Computed redesign of a 70-residue minibinder against a CENP-V/GFA domain-containing protein

The target was a CENP-V/GFA domain-containing protein from Trichomeriaceae, and the chain modelled may be one domain of it. Domains of this family typically bind zinc through conserved cysteines. Structures and outcomes alike are computer predictions, taken from a model's judgement of the interface; nothing here was measured.

Target sequence: MSSEHPEKITGGCLCGAIRYEILFDEGSAWPPMIGTCQCSMCRKWTGCLFSTDLVVEKTQISPDWDTFESFAQYESSPGTKRAFCSKCGSSLAWFNHDMPKDVIIFVGTIDEQFLMGKVLEGTVKETEHGKHFERGTGYAKKLTDASTAGNLYWQNAIPGVTDHLAGPKFLQHFIDKAPLPETTP

Starting binder sequence: SIREEIERLLEEFAEDPDEEIFERLKRLIREFFEGNEEVAEFLIEQLEYMKKTKSRGLYARFIAYVLRRA

Folding the sequences together gives this model.
Amino acid sequence: MSSEHPEKITGGCLCGAIRYEILFDEGSAWPPMIGTCQCSMCRKWTGCLFSTDLVVEKTQISPDWDTFESFAQYESSPGTKRAFCSKCGSSLAWFNHDMPKDVIIFVGTIDEQFLMGKVLEGTVKETEHGKHFERGTGYAKKLTDASTAGNLYWQNAIPGVTDHLAGPKFLQHFIDKAPLPETTP
Amino acid sequence: SIREEIERLLEEFAEDPDEEIFERLKRLIREFFEGNEEVAEFLIEQLEYMKKTKSRGLYARFIAYVLRRA
Repeated sequence: MSSEHPEKITGGCLCGAIRYEILFDEGSAWPPMIGTCQCSMCRKWTGCLFSTDLVVEKTQISPDWDTFESFAQYESSPGTKRAFCSKCGSSLAWFNHDMPKDVIIFVGTIDEQFLMGKVLEGTVKETEHGKHFERGTGYAKKLTDASTAGNLYWQNAIPGVTDHLAGPKFLQHFIDKAPLPETTP
Repeated sequence: SIREEIERLLEEFAEDPDEEIFERLKRLIREFFEGNEEVAEFLIEQLEYMKKTKSRGLYARFIAYVLRRA
């Protein structure tokens, strides 16, 4: 049994106009670099209570996303551009000028077979509740384990809802050197 | 600056994970984050991971990213 990386992980937008492959080899990060964020910007941009971010090198990504007609970007702050599909609106990824060789992909855009595992051939059964089938092993646990890049804006974690994530927790970003203001303006 | 020295050493360490560079990086990271030991130790854990992986460039860039947001 091996915990080695997959050969590739695929994903894309809802409508299929943007499709990507993430290629892995012996020089690739595995377990993958994963972080989460519960800041209000990440919540609004993803439509989820927290983002789950996979960081990979641009050289792992095929094809170049600039080749997609619907590839669009929104500069949400200086040096940060958020990528989406202009046809269907899917939030795909973001880029930061301080990590110019890397792309940060939202884990929810990864195809289900890599998250949940492939349907095992010959296991589909009809039941009174619909189709039931078995799956092989997926990568969801590794693709959601924020041990490597941490859980950001933990001060916004919602008790009993979003407060049970693996990995180190940071109240805001990685830096909490300045104390929170104790007085109001 | 300490940040610039850390970034330079991270690039050197990514190319050749030398133990002397590693020890110097730990000292500089702790110095840079004086008063916030939790962040320093988190970054040192990432630095430890760099010793064990061939994906050292990604970790070097991540550490530099954290430094720039300090």

The site on the target combined loops around residues 25 to 33, 98 to 101, 147 to 150 and 168 to 176 with strand residues such as Glu57 and Asp102. It was partly greasy (Met33, Met99, Phe170, Phe174) and partly acidic (Asp25, Glu26, Glu57, Asp98, Asp102). The starting binder met it with helix 3, helix 4 and the loop between them. Each design below changed two binder residues of the incumbent, the best design so far.

The first design carried Val39Asn + Tyr59Asn. In the starting binder, Val39 on helix 3 packed against target Ile175, and Tyr59 on helix 4 against target Met33. By the model's reckoning, the Val39Asn + Tyr59Asn variant was a much weaker binder than the incumbent, so the starting design stood. No dependable pose emerged, which leaves the new contacts unknown. Both edits put a polar amide where a side chain had met a greasy target residue, a likely cause of the loss.

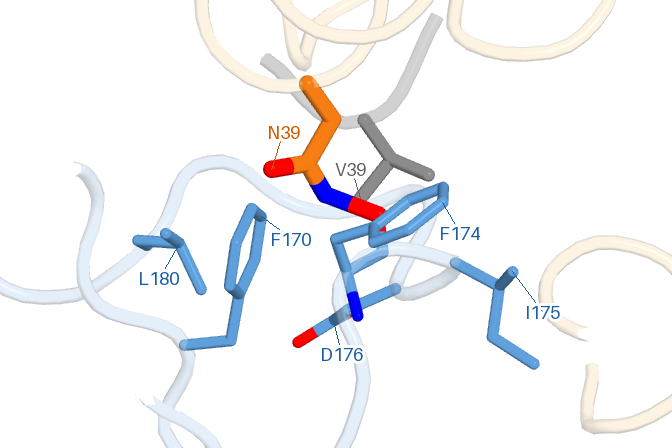
Close-up of Val39Asn, with the old side chain in gray, the new one in orange and target residues, including Phe174 and Ile175, in blue. Here and below, any dashes link polar atoms that lie close in one sampled model; the discussion ignores those that don't recur across predictions.

The next design carried Ser55Ala + Arg61Lys. Ser55, in the loop, hydrogen-bonded to the backbone of target Gly27 and Ala29; Arg61, on helix 4, formed salt bridges with target Glu57 and Asp102. The binder with Ser55Ala + Arg61Lys was predicted to bind the target far less avidly than the incumbent, which was kept. Again the model gave no trustworthy pose. Alanine cannot make serine's side-chain hydrogen bonds, which may have contributed; lysine keeps the positive charge, so its share is unclear.

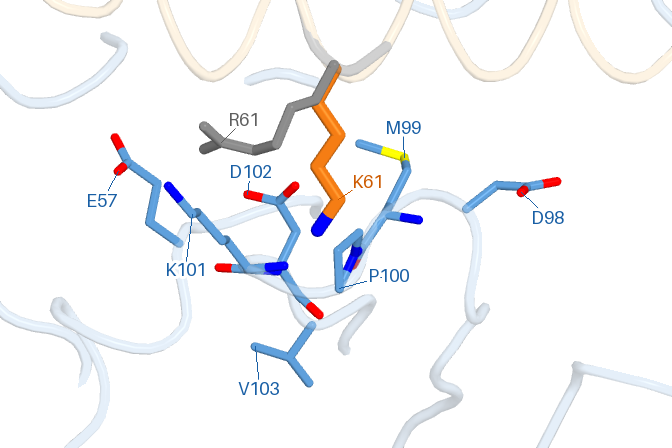
Close-up of Arg61Lys, the variant laid onto the earlier design's pose, with target Glu57, Lys101 and Asp102.

Tyr49Arg + Lys51Ala altered the end of helix 3. Tyr49 only grazed target Pro31, and Lys51 had no lasting contact. Owing to Tyr49Arg + Lys51Ala, the complex was predicted to strengthen, and both edits were carried forward. Arg49 now packed against target Thr148, while Ala51 still touched nothing. Nearby, Thr53 gained a hydrogen bond to the backbone of target Gly27. The longer reach of arginine probably helped it to Thr148, though the two edits were not separated.

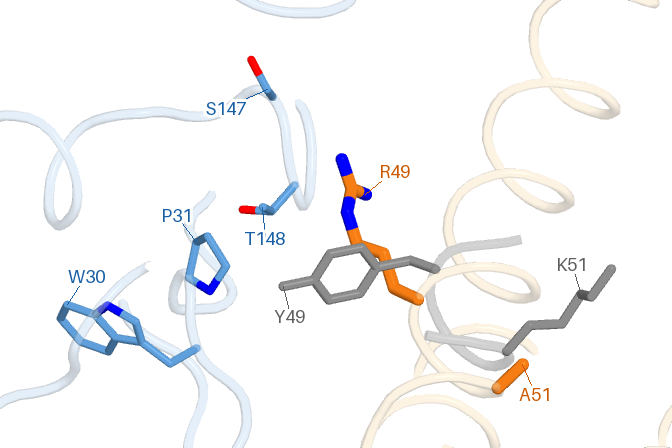
Close-up of Tyr49Arg and Lys51Ala, with target Pro31 and Thr148.

The following design carried Thr53Ser + Arg69Gln. Thr53 hydrogen-bonded to the backbone of target Gly27, and Arg69, on helix 4, held a salt bridge with target Asp98 and a hydrogen bond to target Asn96. By the model's reckoning, the Thr53Ser + Arg69Gln variant was about as good a binder as the incumbent, which was retained. Ser53 had no lasting contact, and Gln69 lightly met target His173, Phe174 and Ile175 instead. The contacts do not explain why these losses cost so little.

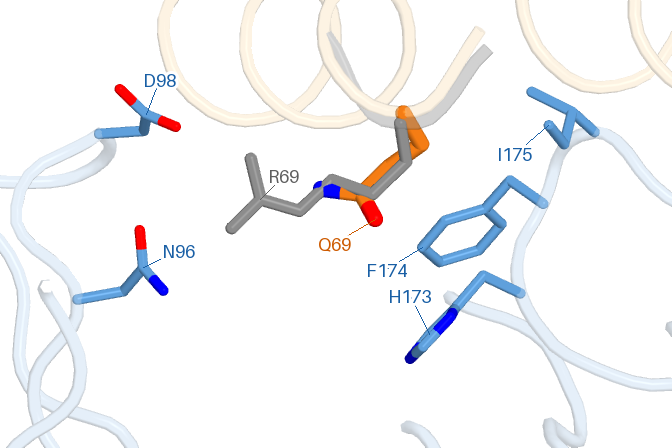
Close-up of Arg69Gln, with target Asn96, Asp98 and Phe174.

Phe42Tyr + Arg49Gln came next. Phe42, on helix 3, sat among target Thr148, Ala149, Pro168, Phe170 and Phe174, and Arg49 packed against target Thr148. The binder with Phe42Tyr + Arg49Gln was predicted to bind the target less avidly than the incumbent, which stayed in place. Tyr42 hydrogen-bonded to the backbone of target Thr148 but kept packing only on Pro168 and Phe170; Gln49 lost its contact. Tyrosine's polar hydroxyl probably suited this greasy pocket less well than plain phenylalanine.

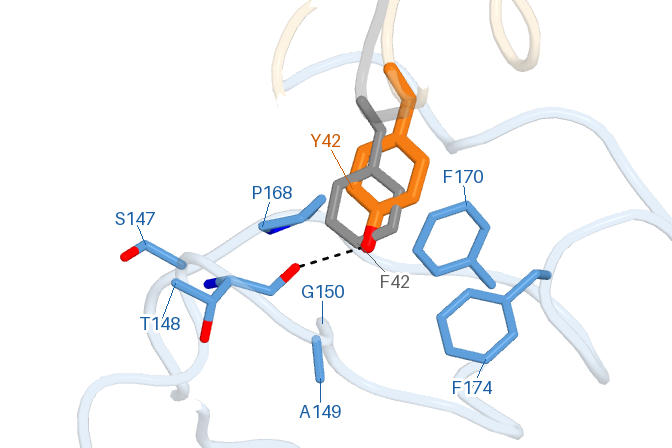
Close-up of Phe42Tyr, with target Thr148, Pro168, Phe170 and Phe174.

Phe42Asp + Arg49Tyr changed the same two positions, whose old contacts were those just described. Owing to Phe42Asp + Arg49Tyr, the complex was predicted to weaken greatly, and neither edit was kept. The model produced no reliable pose from which to read new contacts. A charged aspartate facing target Phe170 and Phe174 would be expected to fit poorly, the likeliest reason for the drop.

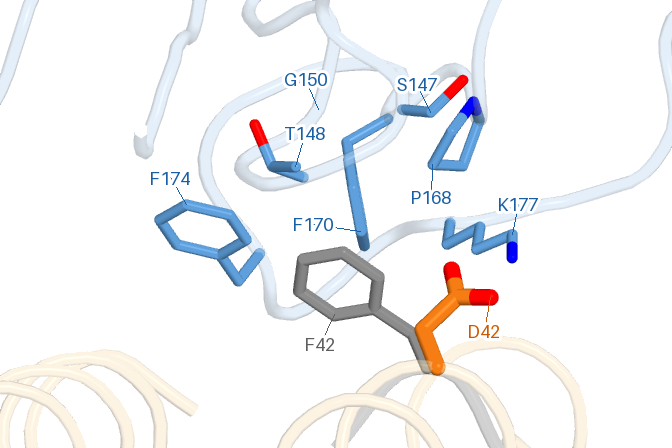
Close-up of Phe42Asp, the variant laid onto the earlier design's pose, with target Pro168, Phe170 and Phe174.

Ser55Asn was then paired with Arg69Gln. Ser55 hydrogen-bonded to target Gly27, Ala29 and Glu57, and Arg69 bonded to target Asn96 and Asp98 as before. By the model's reckoning, the Ser55Asn + Arg69Gln variant was a stronger binder than the incumbent, and both edits were carried forward. Asn55 kept its hydrogen bonds to the backbone of Ala29 and to Glu57 but lost those to Gly27. Gln69 gave up the salt bridge. Meanwhile, Thr53 gained contact with target Ala29, and Lys54 a salt bridge with target Asp25. These neighbouring gains may have outweighed the losses.

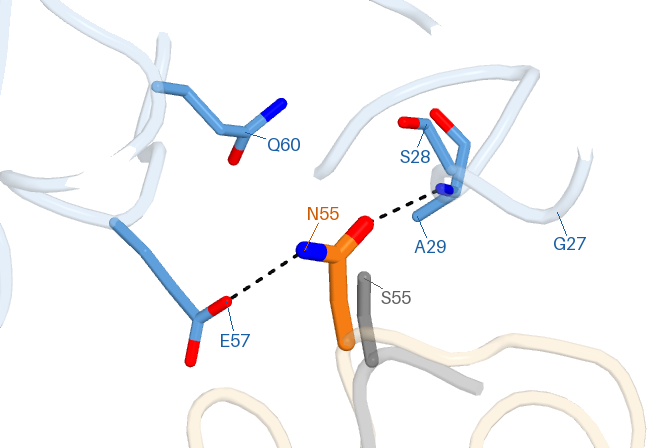
Close-up of Ser55Asn, with target Gly27, Ala29 and Glu57.

Glu38Tyr + Tyr65Met was the next pair. Glu38, on helix 3, had no lasting contact, whereas Tyr65, on helix 4, packed against target Asp98, Met99 and Phe174. The binder with Glu38Tyr + Tyr65Met was predicted to bind the target more avidly than the incumbent, and it became the new one. Tyr38 packed on target Pro168 and Phe170 and hydrogen-bonded to the backbone of Lys169; Met65 kept the contacts of the tyrosine it replaced. The new aromatic contact at 38 is the likelier source of the gain, though the edits were not tested apart.

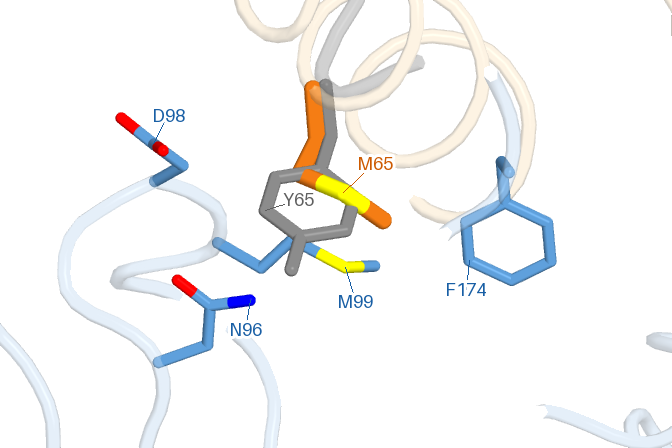
Close-up of Tyr65Met, with target Asp98, Met99 and Phe174.

Arg49Ile + Asn55Val followed. Arg49 packed against target Thr148; Asn55 hydrogen-bonded to the backbone of target Ala29 and to Glu57. Owing to Arg49Ile + Asn55Val, the complex was predicted to weaken greatly, and the incumbent was unchanged. Ile49 made only faint contact with Ala29 and Thr148, and Val55 kept just its packing on Glu57. Valine's side chain cannot hydrogen-bond, which probably explains part of the loss.

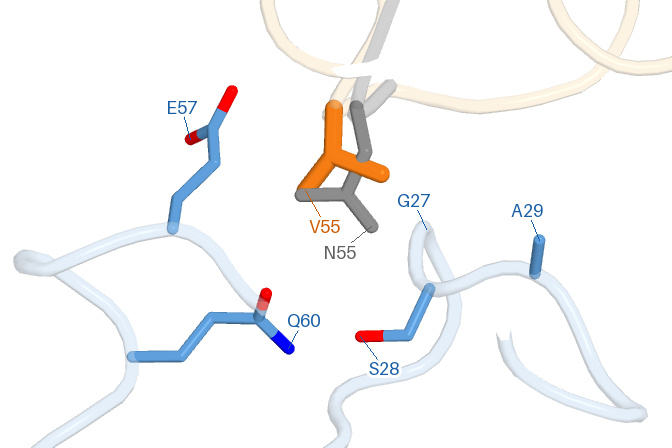
Close-up of Asn55Val, with target Ala29 and Glu57.

Another design carried Tyr38Val + Asn55Tyr, replacing the Tyr38 contacts with target Pro168, Lys169 and Phe170 and the Asn55 contacts with Ala29 and Glu57. By the model's reckoning, the Tyr38Val + Asn55Tyr variant was a weaker binder than the incumbent, which remained. Val38 reached nothing steadily, probably because it is so much smaller. Tyr55 hydrogen-bonded to target Asp25 and packed on Gly27, Ser28, Glu57 and Gln60, but lost its hold on Ala29.

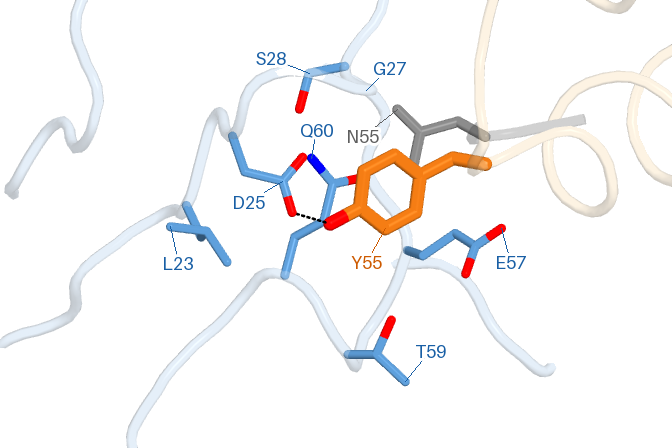
Close-up of Asn55Tyr, with target Asp25, Gly27, Glu57 and Gln60.

Tyr38Lys + Lys54Glu changed Tyr38 again, together with Lys54, a loop residue that formed a salt bridge with target Asp25 and packed on Gly27. The binder with Tyr38Lys + Lys54Glu was predicted to bind the target far less avidly than the incumbent, and was set aside. Lys38 kept its hydrogen bond to Lys169 and its packing on Phe170 but lost Pro168. Glu54 kept only its packing on Gly27. Its negative charge near acidic Asp25 was probably unfavourable.

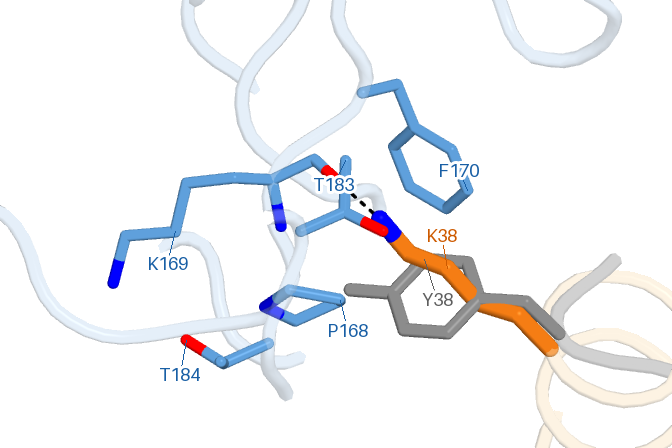
Close-up of Tyr38Lys, with target Pro168, Lys169 and Phe170.

Arg49Ser + Lys54Glu affected the arginine on target Thr148 and the lysine paired with target Asp25. Owing to Arg49Ser + Lys54Glu, the complex was predicted to weaken greatly, and the incumbent stood. Ser49 had no lasting contact, and Glu54 again kept only Gly27. The reversed charge beside Asp25 again offers a plausible reason, with the shortened side chain at 49 perhaps adding to it.

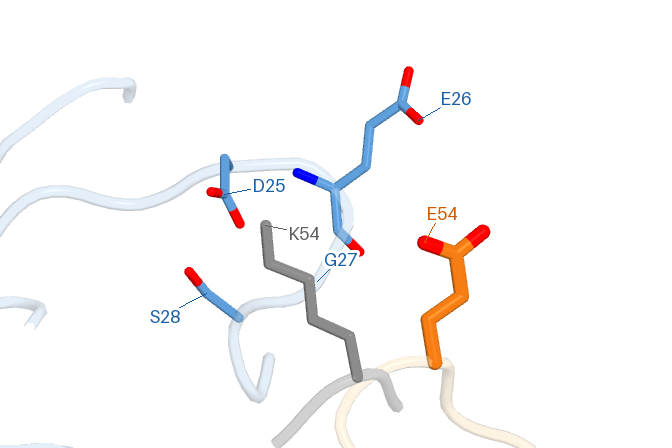
Close-up of Lys54Glu, with target Asp25, Glu26 and Gly27.

Phe33Tyr + Asn55Asp followed. Phe33, on helix 2, brushed target Ile175, while Asn55 bonded to Ala29 and Glu57. By the model's reckoning, the Phe33Tyr + Asn55Asp variant was a much weaker binder than the incumbent, which was kept. Tyr33 lost its slight contact. Asp55 lost the hydrogen bonds to Ala29 and Glu57, and its charge now lay close to the like charge of Glu57, a probable source of repulsion.

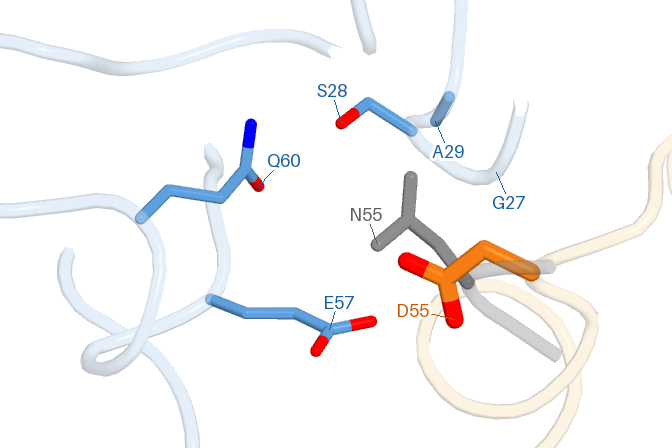
Close-up of Asn55Asp from the design with Phe33Tyr, with target Ala29 and Glu57.

Thr53Ser + Asn55Ser altered neighbouring loop residues. Thr53 hydrogen-bonded to the backbone of target Gly27 and Ala29, and Asn55 to Ala29 and Glu57. The binder with Thr53Ser + Asn55Ser was predicted to bind the target less avidly than the incumbent, which was retained. Ser53 only skimmed Ala29, and Lys54 lost its salt bridge with Asp25. Yet Ser55 bonded to Gly27, Ala29 and Glu57, so its own contacts do not explain the decline.

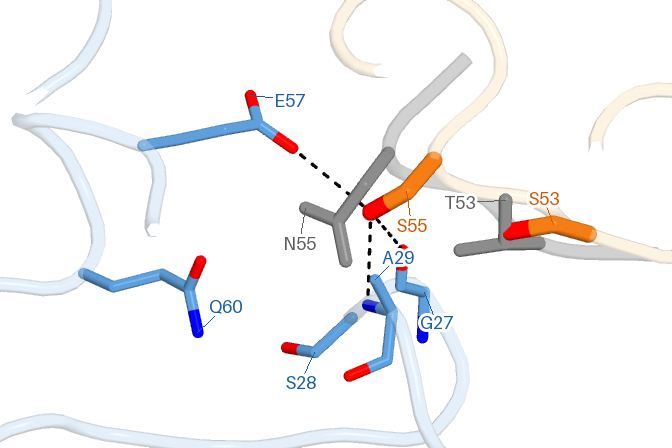
Close-up of Asn55Ser and Thr53Ser, with target Gly27, Ala29 and Glu57.

Val39Ala + Val66Ile came next. Val39 packed against target Ile175, and Val66, on helix 4, against target Phe174. Owing to Val39Ala + Val66Ile, the complex was predicted neither to strengthen nor to weaken appreciably, and the incumbent stayed. Ala39 touched Phe174 and Ile175 only lightly, while Ile66 still packed on Phe174. Both replacements remained nonpolar, which probably kept the change mild.

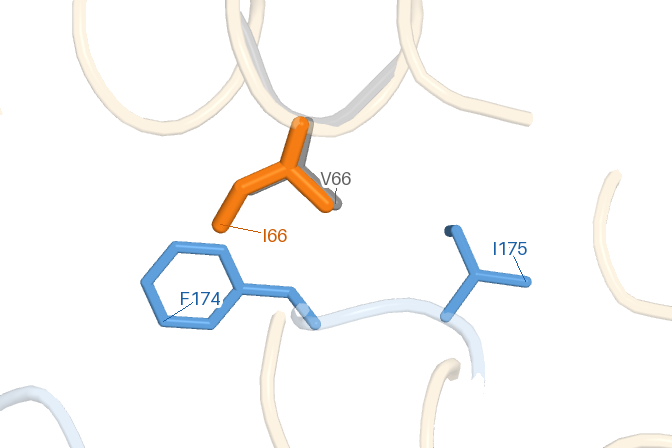
Close-up of Val66Ile, with target Phe174 and Ile175.

Gln46Leu + Lys54Arg was another pair. Gln46, on helix 3, hydrogen-bonded to the backbone of target Thr148, and Lys54 held its salt bridge with Asp25. By the model's reckoning, the Gln46Leu + Lys54Arg variant was a weaker binder than the incumbent, which was unchanged. Leu46 packed on Thr148 without the hydrogen bond, since leucine's side chain cannot form one. Arg54 kept its Gly27 contacts but not the salt bridge, despite its positive charge.

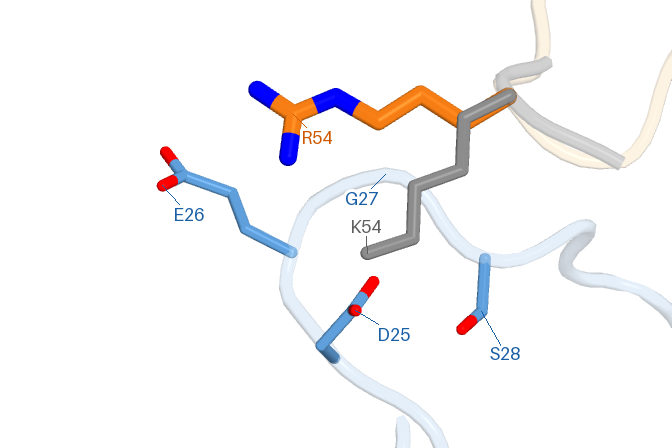
Close-up of Lys54Arg, with target Asp25 and Gly27.

Arg49Val + Asn55Asp replaced the contacts with target Thr148 at position 49 and with Ala29 and Glu57 at position 55. The binder with Arg49Val + Asn55Asp was predicted to bind the target less avidly than the incumbent, which was kept. Val49 barely met Ala29, and Asp55 made only passing contact with Gly27 and Glu57. As before, a negative charge facing Glu57 was probably unhelpful.

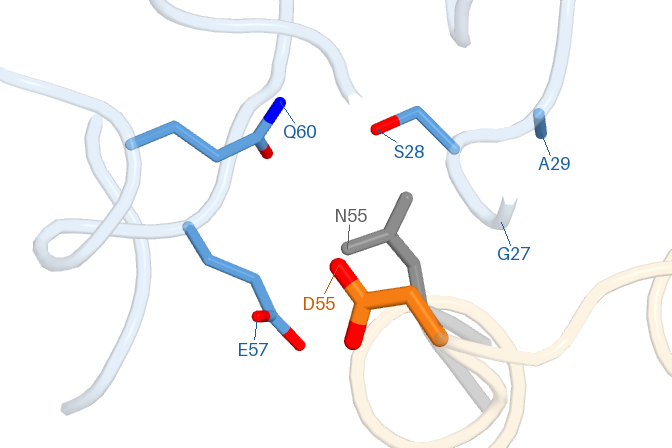
Close-up of Asn55Asp from the design with Arg49Val, with target Ala29 and Glu57.

Lys54Gln + Phe62Tyr was the last design. Lys54 bridged to target Asp25, and Phe62, on helix 4, packed on target Met33, Met99 and Phe174. Owing to Lys54Gln + Phe62Tyr, the complex was predicted to weaken, and neither edit was adopted. Tyr62 kept its packing and added contact with Ala149, including a hydrogen bond to its backbone. Gln54 kept Gly27 but lost the salt bridge, as an uncharged side chain must; that is the likelier cause.

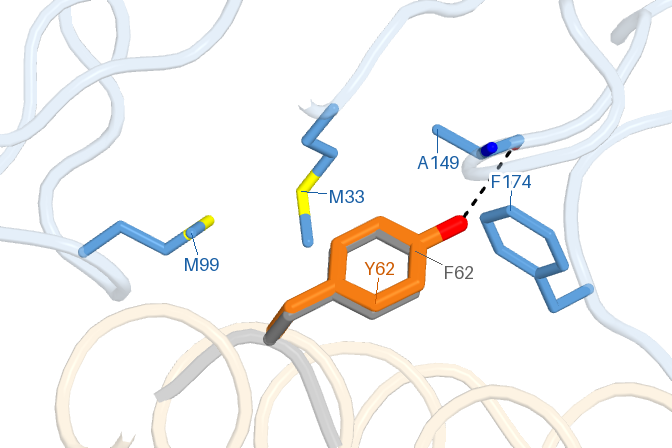
Close-up of Phe62Tyr, with target Met33, Met99, Ala149 and Phe174.

The best design overall was therefore the one that combined Glu38Tyr, Tyr49Arg, Lys51Ala, Ser55Asn, Tyr65Met and Arg69Gln. It was predicted to bind much more strongly than the starting binder.

Final binder sequence: SIREEIERLLEEFAEDPDEEIFERLKRLIREFFEGNEYVAEFLIEQLERMAKTKNRGLYARFIAMVLRQA

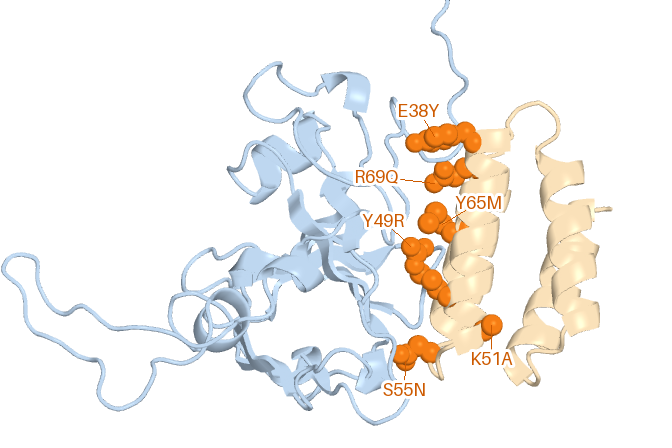
The whole final complex, with the target in pale blue, the binder in pale orange and the side chains that differ from the start as orange spheres.

Taken together, the predictions favored a binder that sets greasy side chains against the target's greasy patches. Phe42 was the clearest case: tyrosine there accompanied a weaker prediction and aspartate a much weaker one, although position 49 changed both times. Positions 39 and 66 tolerated other nonpolar residues, while asparagine at 39, paired with Tyr59Asn, came with a large loss. At 38, a tyrosine reaching target Pro168 and Phe170 was favored over valine or lysine, and methionine served well at 65.

The connecting loop called for more exact chemistry. Lys54 was best left alone: glutamate, arginine and glutamine all lost the salt bridge with target Asp25 and all appeared in weaker designs. At 55, asparagine did best, in contact with target Ala29 and Glu57; valine, tyrosine, aspartate and a return to serine all came with losses, and a negative charge beside Glu57 looks particularly worth avoiding. Arginine at 49, against target Thr148, was likewise favored over every replacement tried. Because every design changed two residues at once, these lessons about single positions remain inferences, and whether any of the designs truly binds is unknown.